# Replacements in a minibinder against a PaeR7I family endonuclease

The site on this PaeR7I family type II restriction endonuclease from Rhodanobacter posed a mixed chemical problem. A partner had to accommodate the backbone hydrogen-bonding groups of an exposed strand, a hydrophobic patch, and nearby polar and charged residues.

Target sequence: MLVVHEKRLLGVFEFKSQVGSFGNNFNNRSEEVIGSAADLWVAHHHGAYGGLPRSRSEVREYSSALLNPVIQSDPRPPFLAWLMLLEECDASMRSVRCDEPHFPVFEEFRDASYARRYQILCERLVERQLYSAAALELTPTGKDTHRALSKATSLRNMFSEFAGRILAAVQGA

Starting 72-residue minibinder: GLELIFAFAGRDFTAEQDDDGKWTLYEYAFTSPNETAEDLDGTPIAEFETPDEFLTVLIRIRNEARAEAEAQ

In silico complex, binder last:
């Protein structure tokens, strides 16, 4: 999602959804989120915000040329956000044995649920300054409700941080 | 104001905020690669004021796409 104010790109939000198949997709999601951040930072460095990052099929869908806005060059990097909508069910919430940890720096992945693994991923993306904010929202099966596991990885925290960026950008104009 | 521009669950959207802080979500039904947002008016499909309300709209869109796929 692009957030634009008077042809200025203020934010880029990636929305990911995971419904079932949690094991096969976690490593792919982790690789894709890092690749998407790198593609956006390269585009910013070259002043090429007219094209979106295209690291994944969902990112291609997001960057449809039919909705491609005219965006002015800006030396300031946009707010980069990543949101995971994770199905809340037994399969996503139960402990999952990790036979071979792929991320030794993330010792907390061992026997963590997929919900906990995505929460840790969001925390590390912000800690390592790859994203301005990252959120995990659990979505119970068959409902239109959501909840966060913590304030730090919540939708509300992500948009509160972004609101501060919007305020600074508008006042600076 | 602020403009949101995105694709989600195979559908294309914009959203615009009015002077009262209310958002309207518009959907675009492109029928060919030669059509653009300049060639079509968006159809208003939802209104929201808060991030929580926006996320509820996105969850409904995802659930609709899942239900449609399961019916086929």
């Amino acid at each position: 999602m692009l957030v634009v104010h008077e042809k200025r790109l203020l934010g880029v939000f990636e929305f990911k959804s995971q419904v079932g198949s949690f094991g096969n997709n976690f490593n792919n999601r982790s690789e894709e989120v890092i690749g998407s951040a790198a593609d956006l930072w390269v585009a910013h460095h070259h002043g090429a915000y007219g094209g979106l990052p295209r690291s994944r099929s969902e990112v291609r869908e997001y960057s449809s040329a039919l909705l491609n806005p005219v965006i002015q060059s800006d030396p300031r990097p946009p707010f980069l956000a990543w949101l995971m909508l994770l199905e809340e069910c037994d399969a996503s919430m139960r402990s999952v044995r990790c036979d071979e940890p792929h991320f030794p720096v993330f010792e907390e992945f061992r026997d963590a649920s997929y919900a906990r693994r995505y929460q840790i991923l969001c925390e590390r993306l912000v800690e390592r300054q790859l994203y301005s904010a990252a959120a995990l929202e659990l979505t119970p099966t068959g409902k239109d409700t959501h909840r966060a596991l913590s304030k730090a990885t919540s939708l509300r925290n992500m948009f509160s941080e972004f609101a501060g960026r919007i305020l600074a950008a508008v006042q600076g104009a | 104001g602020l403009e949101l521009i995105f694709a989600f669950a195979g559908r294309d959207f914009t959203a615009e905020q009015d002077d009262d802080g209310k958002w309207t979500l518009y959907e675009y039904a492109f029928t060919s690669p030669n059509e653009t947002a300049e060639d079509l008016d968006g159809t208003p499909i939802a209104e929201f004021e808060t991030p929580d309300e926006f996320l509820t709209v996105l969850i409904r869109i995802r659930n609709e796409a899942r239900a449609e796929a399961e019916a086929q």

Every structure and effect on binding described here came from computation rather than measurement. Each candidate was made from the incumbent, the best design up to that point.

1. L2F/F6Q/A7I/L55F altered a loop, the first strand and the helix. Binder L2 had touched target H5, F6 had touched target M1, and L55 had lain against target L85, E137, H146 and L155, while A7 had no steady partner. The candidate was predicted to bind far more weakly and was dropped. It could not be placed reliably on the target, and no single replacement could be blamed.

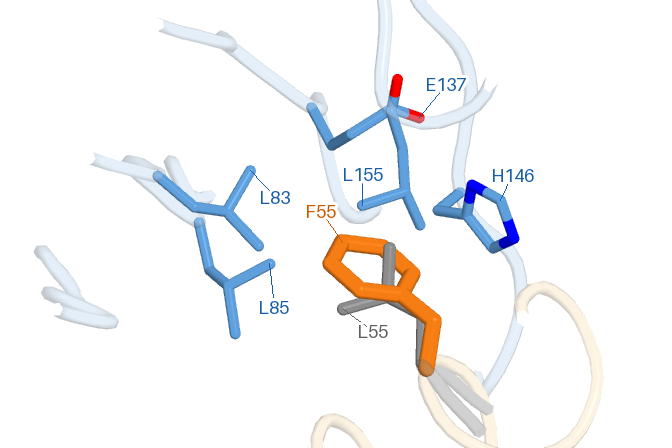
L55F is shown with target L83, L85, E137, H146 and L155, with the old side chain gray, the new one orange and the target residues blue. Only one of the repeated predictions is pictured each time, with dashes for its possible hydrogen bonds; the description keeps to bonds found in a majority of the models.

2. T36Y replaced a loop threonine that grazed target L66. Predicted binding was about the same, so the starting design stayed. The tyrosine found no lasting contact, which probably explained why the added ring brought nothing.

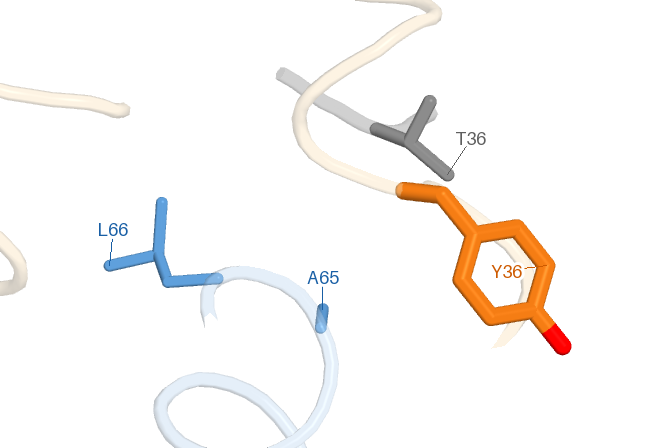
T36Y is shown with target A65 and L66.

3. A7V enlarged a first-strand alanine that had no steady target contact. Expected binding hardly changed, and the replacement was not kept. Valine also went without a partner, and binder I5 left target L67 at little apparent cost.

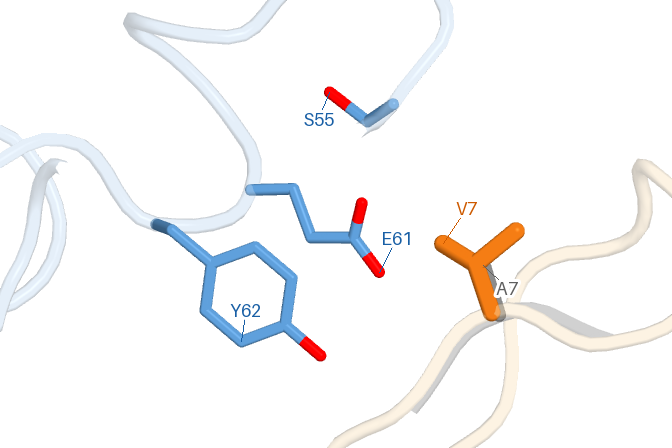
A7V is shown with target S55, E61 and Y62.

4. L4W replaced a first-strand leucine that rested on target M1 and V3. It was predicted to weaken binding greatly and was discarded. No dependable binding geometry emerged, possibly because the indole was too bulky to fit beside the paired strands.

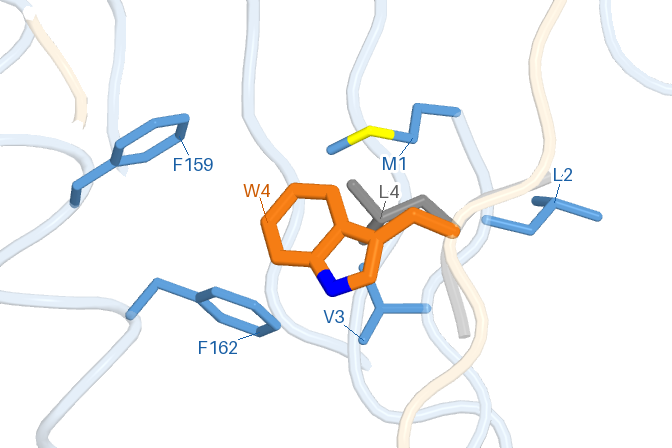
L4W is shown with target M1, L2, V3, F159 and F162.

5. L55G removed the helix side chain that met target L85, E137, H146 and L155. This candidate was predicted to bind more tightly and became the incumbent. Glycine only brushed target H146 and L155, but binder D52 gained a backbone hydrogen bond to target H146, and binder F54 reached target F159. Binder I5 lost target L67, and binder R66 lost its salt bridge to target E87. Removing bulk may have let the helix settle more favorably.

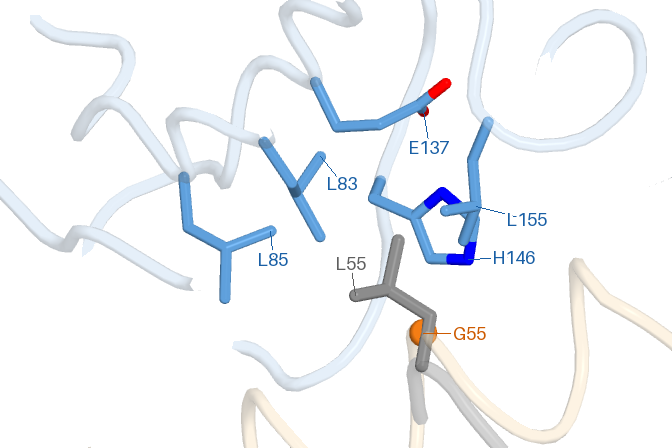
L55G is shown with target L83, L85, E137, H146 and L155.

6. E3D/P51A/I59L/R62Q changed the first strand, where E3 had paired with the backbone of target V4, and the helix. There P51 had touched target L155 and F159, I59 had met target T139, D144 and H146, and R62 had hydrogen-bonded to target S17 and T139. Expected to be a much weaker binder, the candidate was rejected. Its placement was uncertain, and losing arginine's reach was only one possible cause.

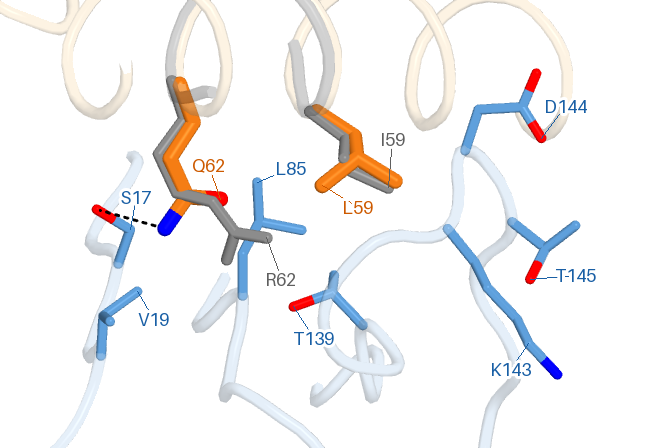
R62Q and I59L are shown with target S17, V19, L85, T139 and D144.

7. A7D put a charge on the first strand in place of the unengaged alanine. It was predicted to weaken binding, and the incumbent stood. Aspartate touched target V59 and hydrogen-bonded to target S63, but binder F54 lost target M1, and binder N63 lost its hydrogen bond to target K143. These losses, or the cost of desolvating a carboxylate, may have outweighed the gains.

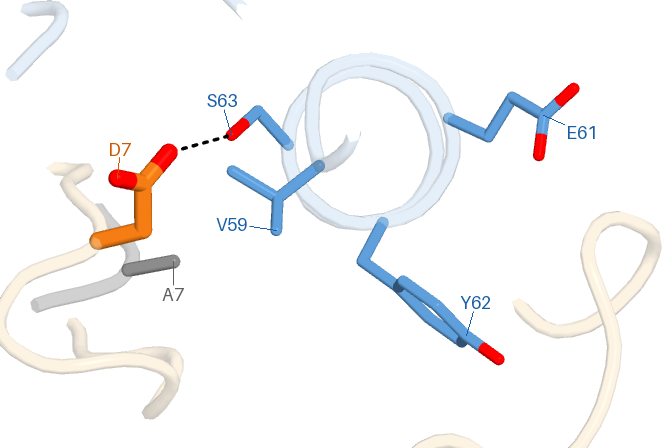
A7D is shown with target V59, E61, Y62 and S63.

8. F13L changed a second-strand residue with no persistent target contact. The candidate was predicted to bind more weakly and was set aside. Leucine made no steady contact either. Binder L2 and D52 gained packing against target I166 and R156, respectively, while binder F54 lost target M1, suggesting an indirect effect through the binder's own fold.

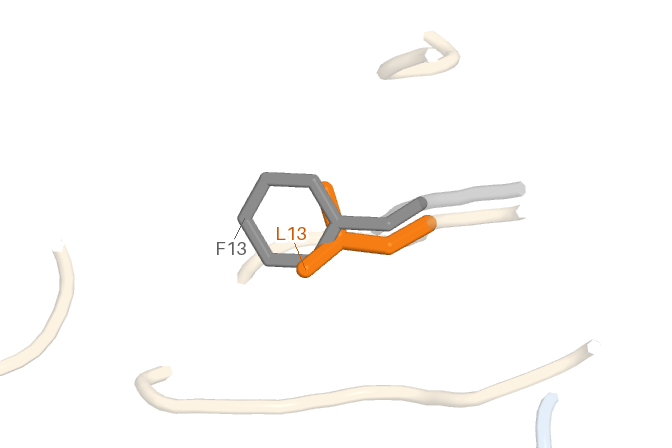
F13L is shown with no target residue close enough to draw.

9. E35Y replaced a loop glutamate that lacked a regular target partner. The result was expected to be a weaker binder and was not retained. Tyrosine stayed unengaged, but the binder shifted, and its L4 traded target M1 for target F13 and F159. The backbone hydrogen bond between binder E3 and target V4 disappeared, a plausible source of the penalty.

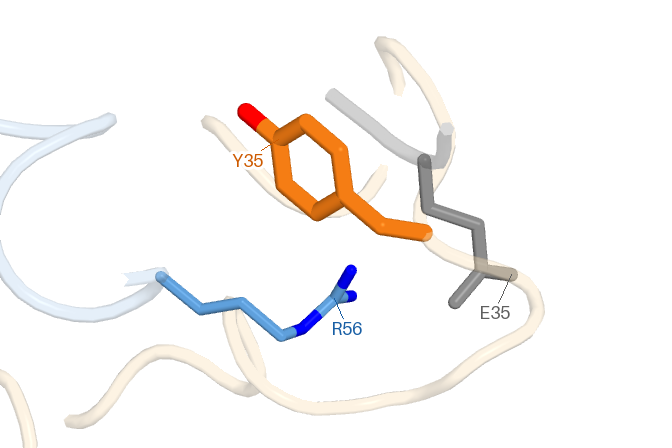
E35Y is shown with target R56.

10. F6M replaced a first-strand ring that lay against target M1 and F15. It was predicted to strengthen binding and was carried forward with L55G. Methionine kept both partners, and binder L2 gained target I166. The flexible chain may have fitted this hydrophobic surface better than a rigid ring.

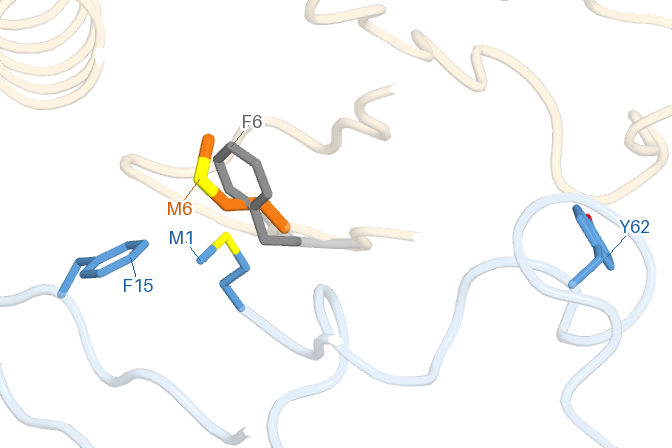
F6M is shown with target M1, F15 and Y62.

11. L58E introduced an acid where the helix leucine met target F15. The candidate was predicted to bind far more weakly, so leucine stayed. No reliable complex was obtained, probably because burying a charge against a nonpolar ring was costly.

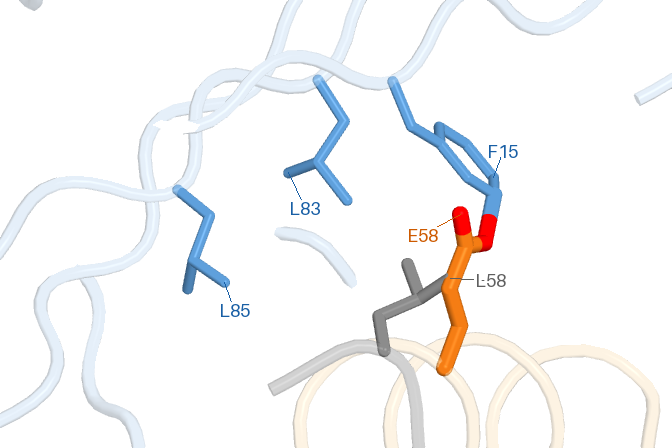
L58E is shown with target F15, L83 and L85.

12. I59G removed the helix side chain nestled against target T139, D144 and H146. It was predicted to weaken binding and was dropped. Glycine merely skimmed target L85 and D144. Binder T56 gained a backbone hydrogen bond to target H146, and binder R66 regained its salt bridge, but these apparently could not offset the lost packing.

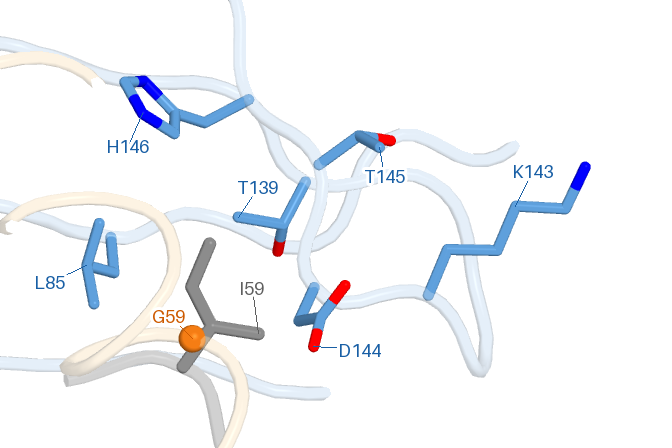
I59G is shown with target L85, T139, D144 and H146.

13. I5V/E49V/I59V/R66E spanned strand, loop and helix. Binder I5 had paired with the backbone of target L2, E49 had no steady partner, I59 had met target T139, D144 and H146, and R66 had touched target V19. Expected to be a stronger binder, this candidate became the incumbent. V5 kept the pairing and added packing against target L2 and P69, while V59 kept its neighbors and added target L85. V49 remained free, and E66 still met target V19. Better packing by the valines was a plausible reason, although no replacement was tested alone.

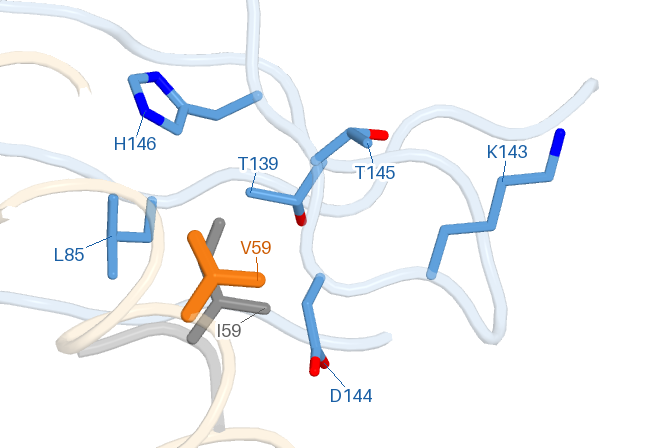
I59V is shown with target L85, T139, D144 and H146.

14. In L2Y/F8I/D52E/E66S, loop residue L2 had touched target H5 and I166, and strand residue F8 had touched target F15. On the helix, D52 had bonded to target H146 and R156, and E66 had met target V19. The combination was predicted to weaken binding sharply and was rejected. Y2 added target L10 and E52 preserved both polar interactions, but I8 and S66 had no stable contacts. Losing the aromatic contact with target F15 may have contributed.

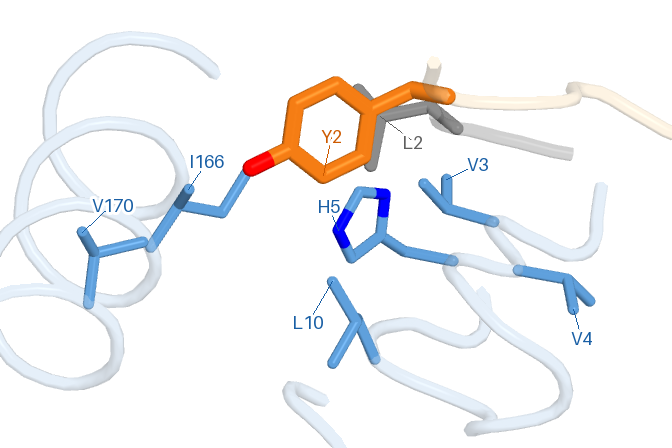
L2Y is shown with target H5, L10 and I166.

15. E3R/F30R/T56P/R60K replaced the strand residue paired with target V4, a loop ring on target S63, and two helix residues against target D144. Binder T56 had also made a backbone hydrogen bond to target H146. The candidate was predicted to bind more weakly and was not adopted. R3 and K60 preserved the old contacts, R30 only grazed target E61, and P56 touched target H146 without the hydrogen bond. Proline's lack of an amide hydrogen may have mattered, though its effect was not isolated.

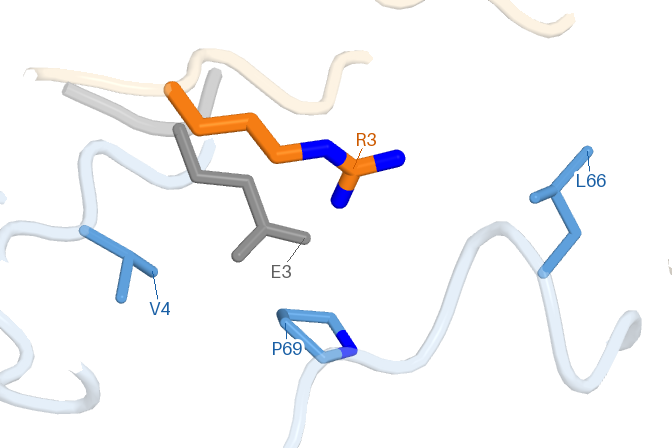
E3R is shown with target V4, L66 and P69.

16. E66N shortened and neutralized the helix residue beside target V19. Binding was predicted to be essentially unchanged, and glutamate stayed. Asparagine made only glancing contact with target V19, and binder F30 lost target S63, suggesting that neither contact contributed much.

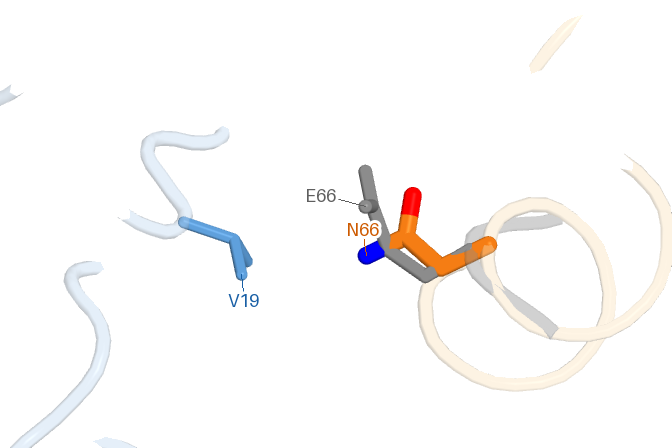
E66N is shown with target V19.

17. G1D/A37D/D52Y/G55Q altered loop and helix positions. Binder G1 had brushed target V4, H5 and E6, and A37 had rested on target L66. D52 had bonded to target H146 and R156, and G55 had skimmed target H146 and L155. The candidate was expected to be a far weaker binder, leaving the incumbent in place. D1 kept its light contacts, D37 scarcely reached target L66, and Y52 lay against target H146 without the hydrogen bond or salt bridge. Q55 pressed against target H146 and L155. Lost polar bonds and restored bulk were plausible but inseparable causes.

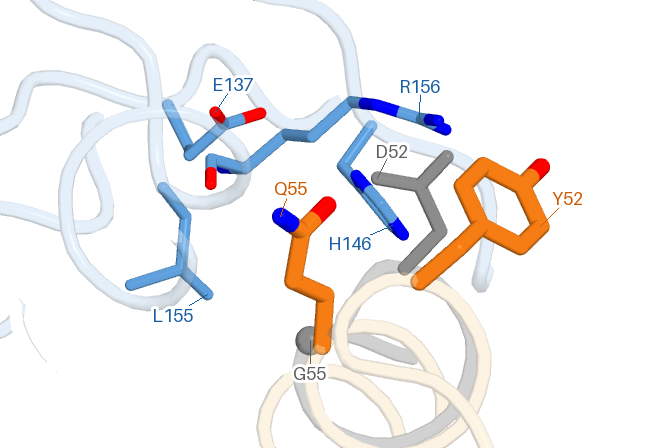
G55Q and D52Y are shown with target E137, H146, L155 and R156.

The best design was candidate 13, carrying I5V/F6M/E49V/L55G/I59V/R66E. It was predicted to bind far more tightly than the starting design, with a confidently modelled interface.

Final sequence: GLELVMAFAGRDFTAEQDDDGKWTLYEYAFTSPNETAEDLDGTPIAEFVTPDEFGTVLVRIRNEAEAEAEAQ

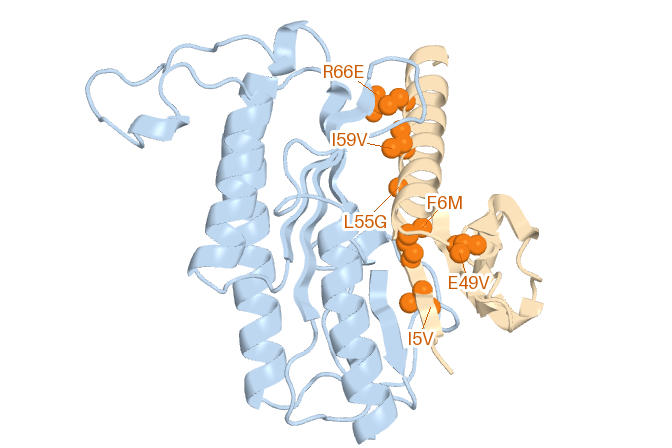
The final complex is shown with the target pale blue, the binder pale orange and the side chains that differ from the start as orange spheres.

The predictions favored a binder whose first strand paired with target V4 and L2 through the backbone at positions 3 and 5. Hydrophobic side chains accompanied that pairing: leucine at 4 against target M1 and V3, and methionine at 6 and phenylalanine at 8 against target F15. On the helix, they favored glycine at 55, nonpolar F54 and L58 over target F15, and a β-branched residue at 59. Binder D52, T56, R62 and N63 supplied the polar bonds, although none was tested alone. The predictions argued against tryptophan at 4, acids at 7 or 58, and glycine at 59, and for keeping binder F13 and E35 even though neither steadily touched the target.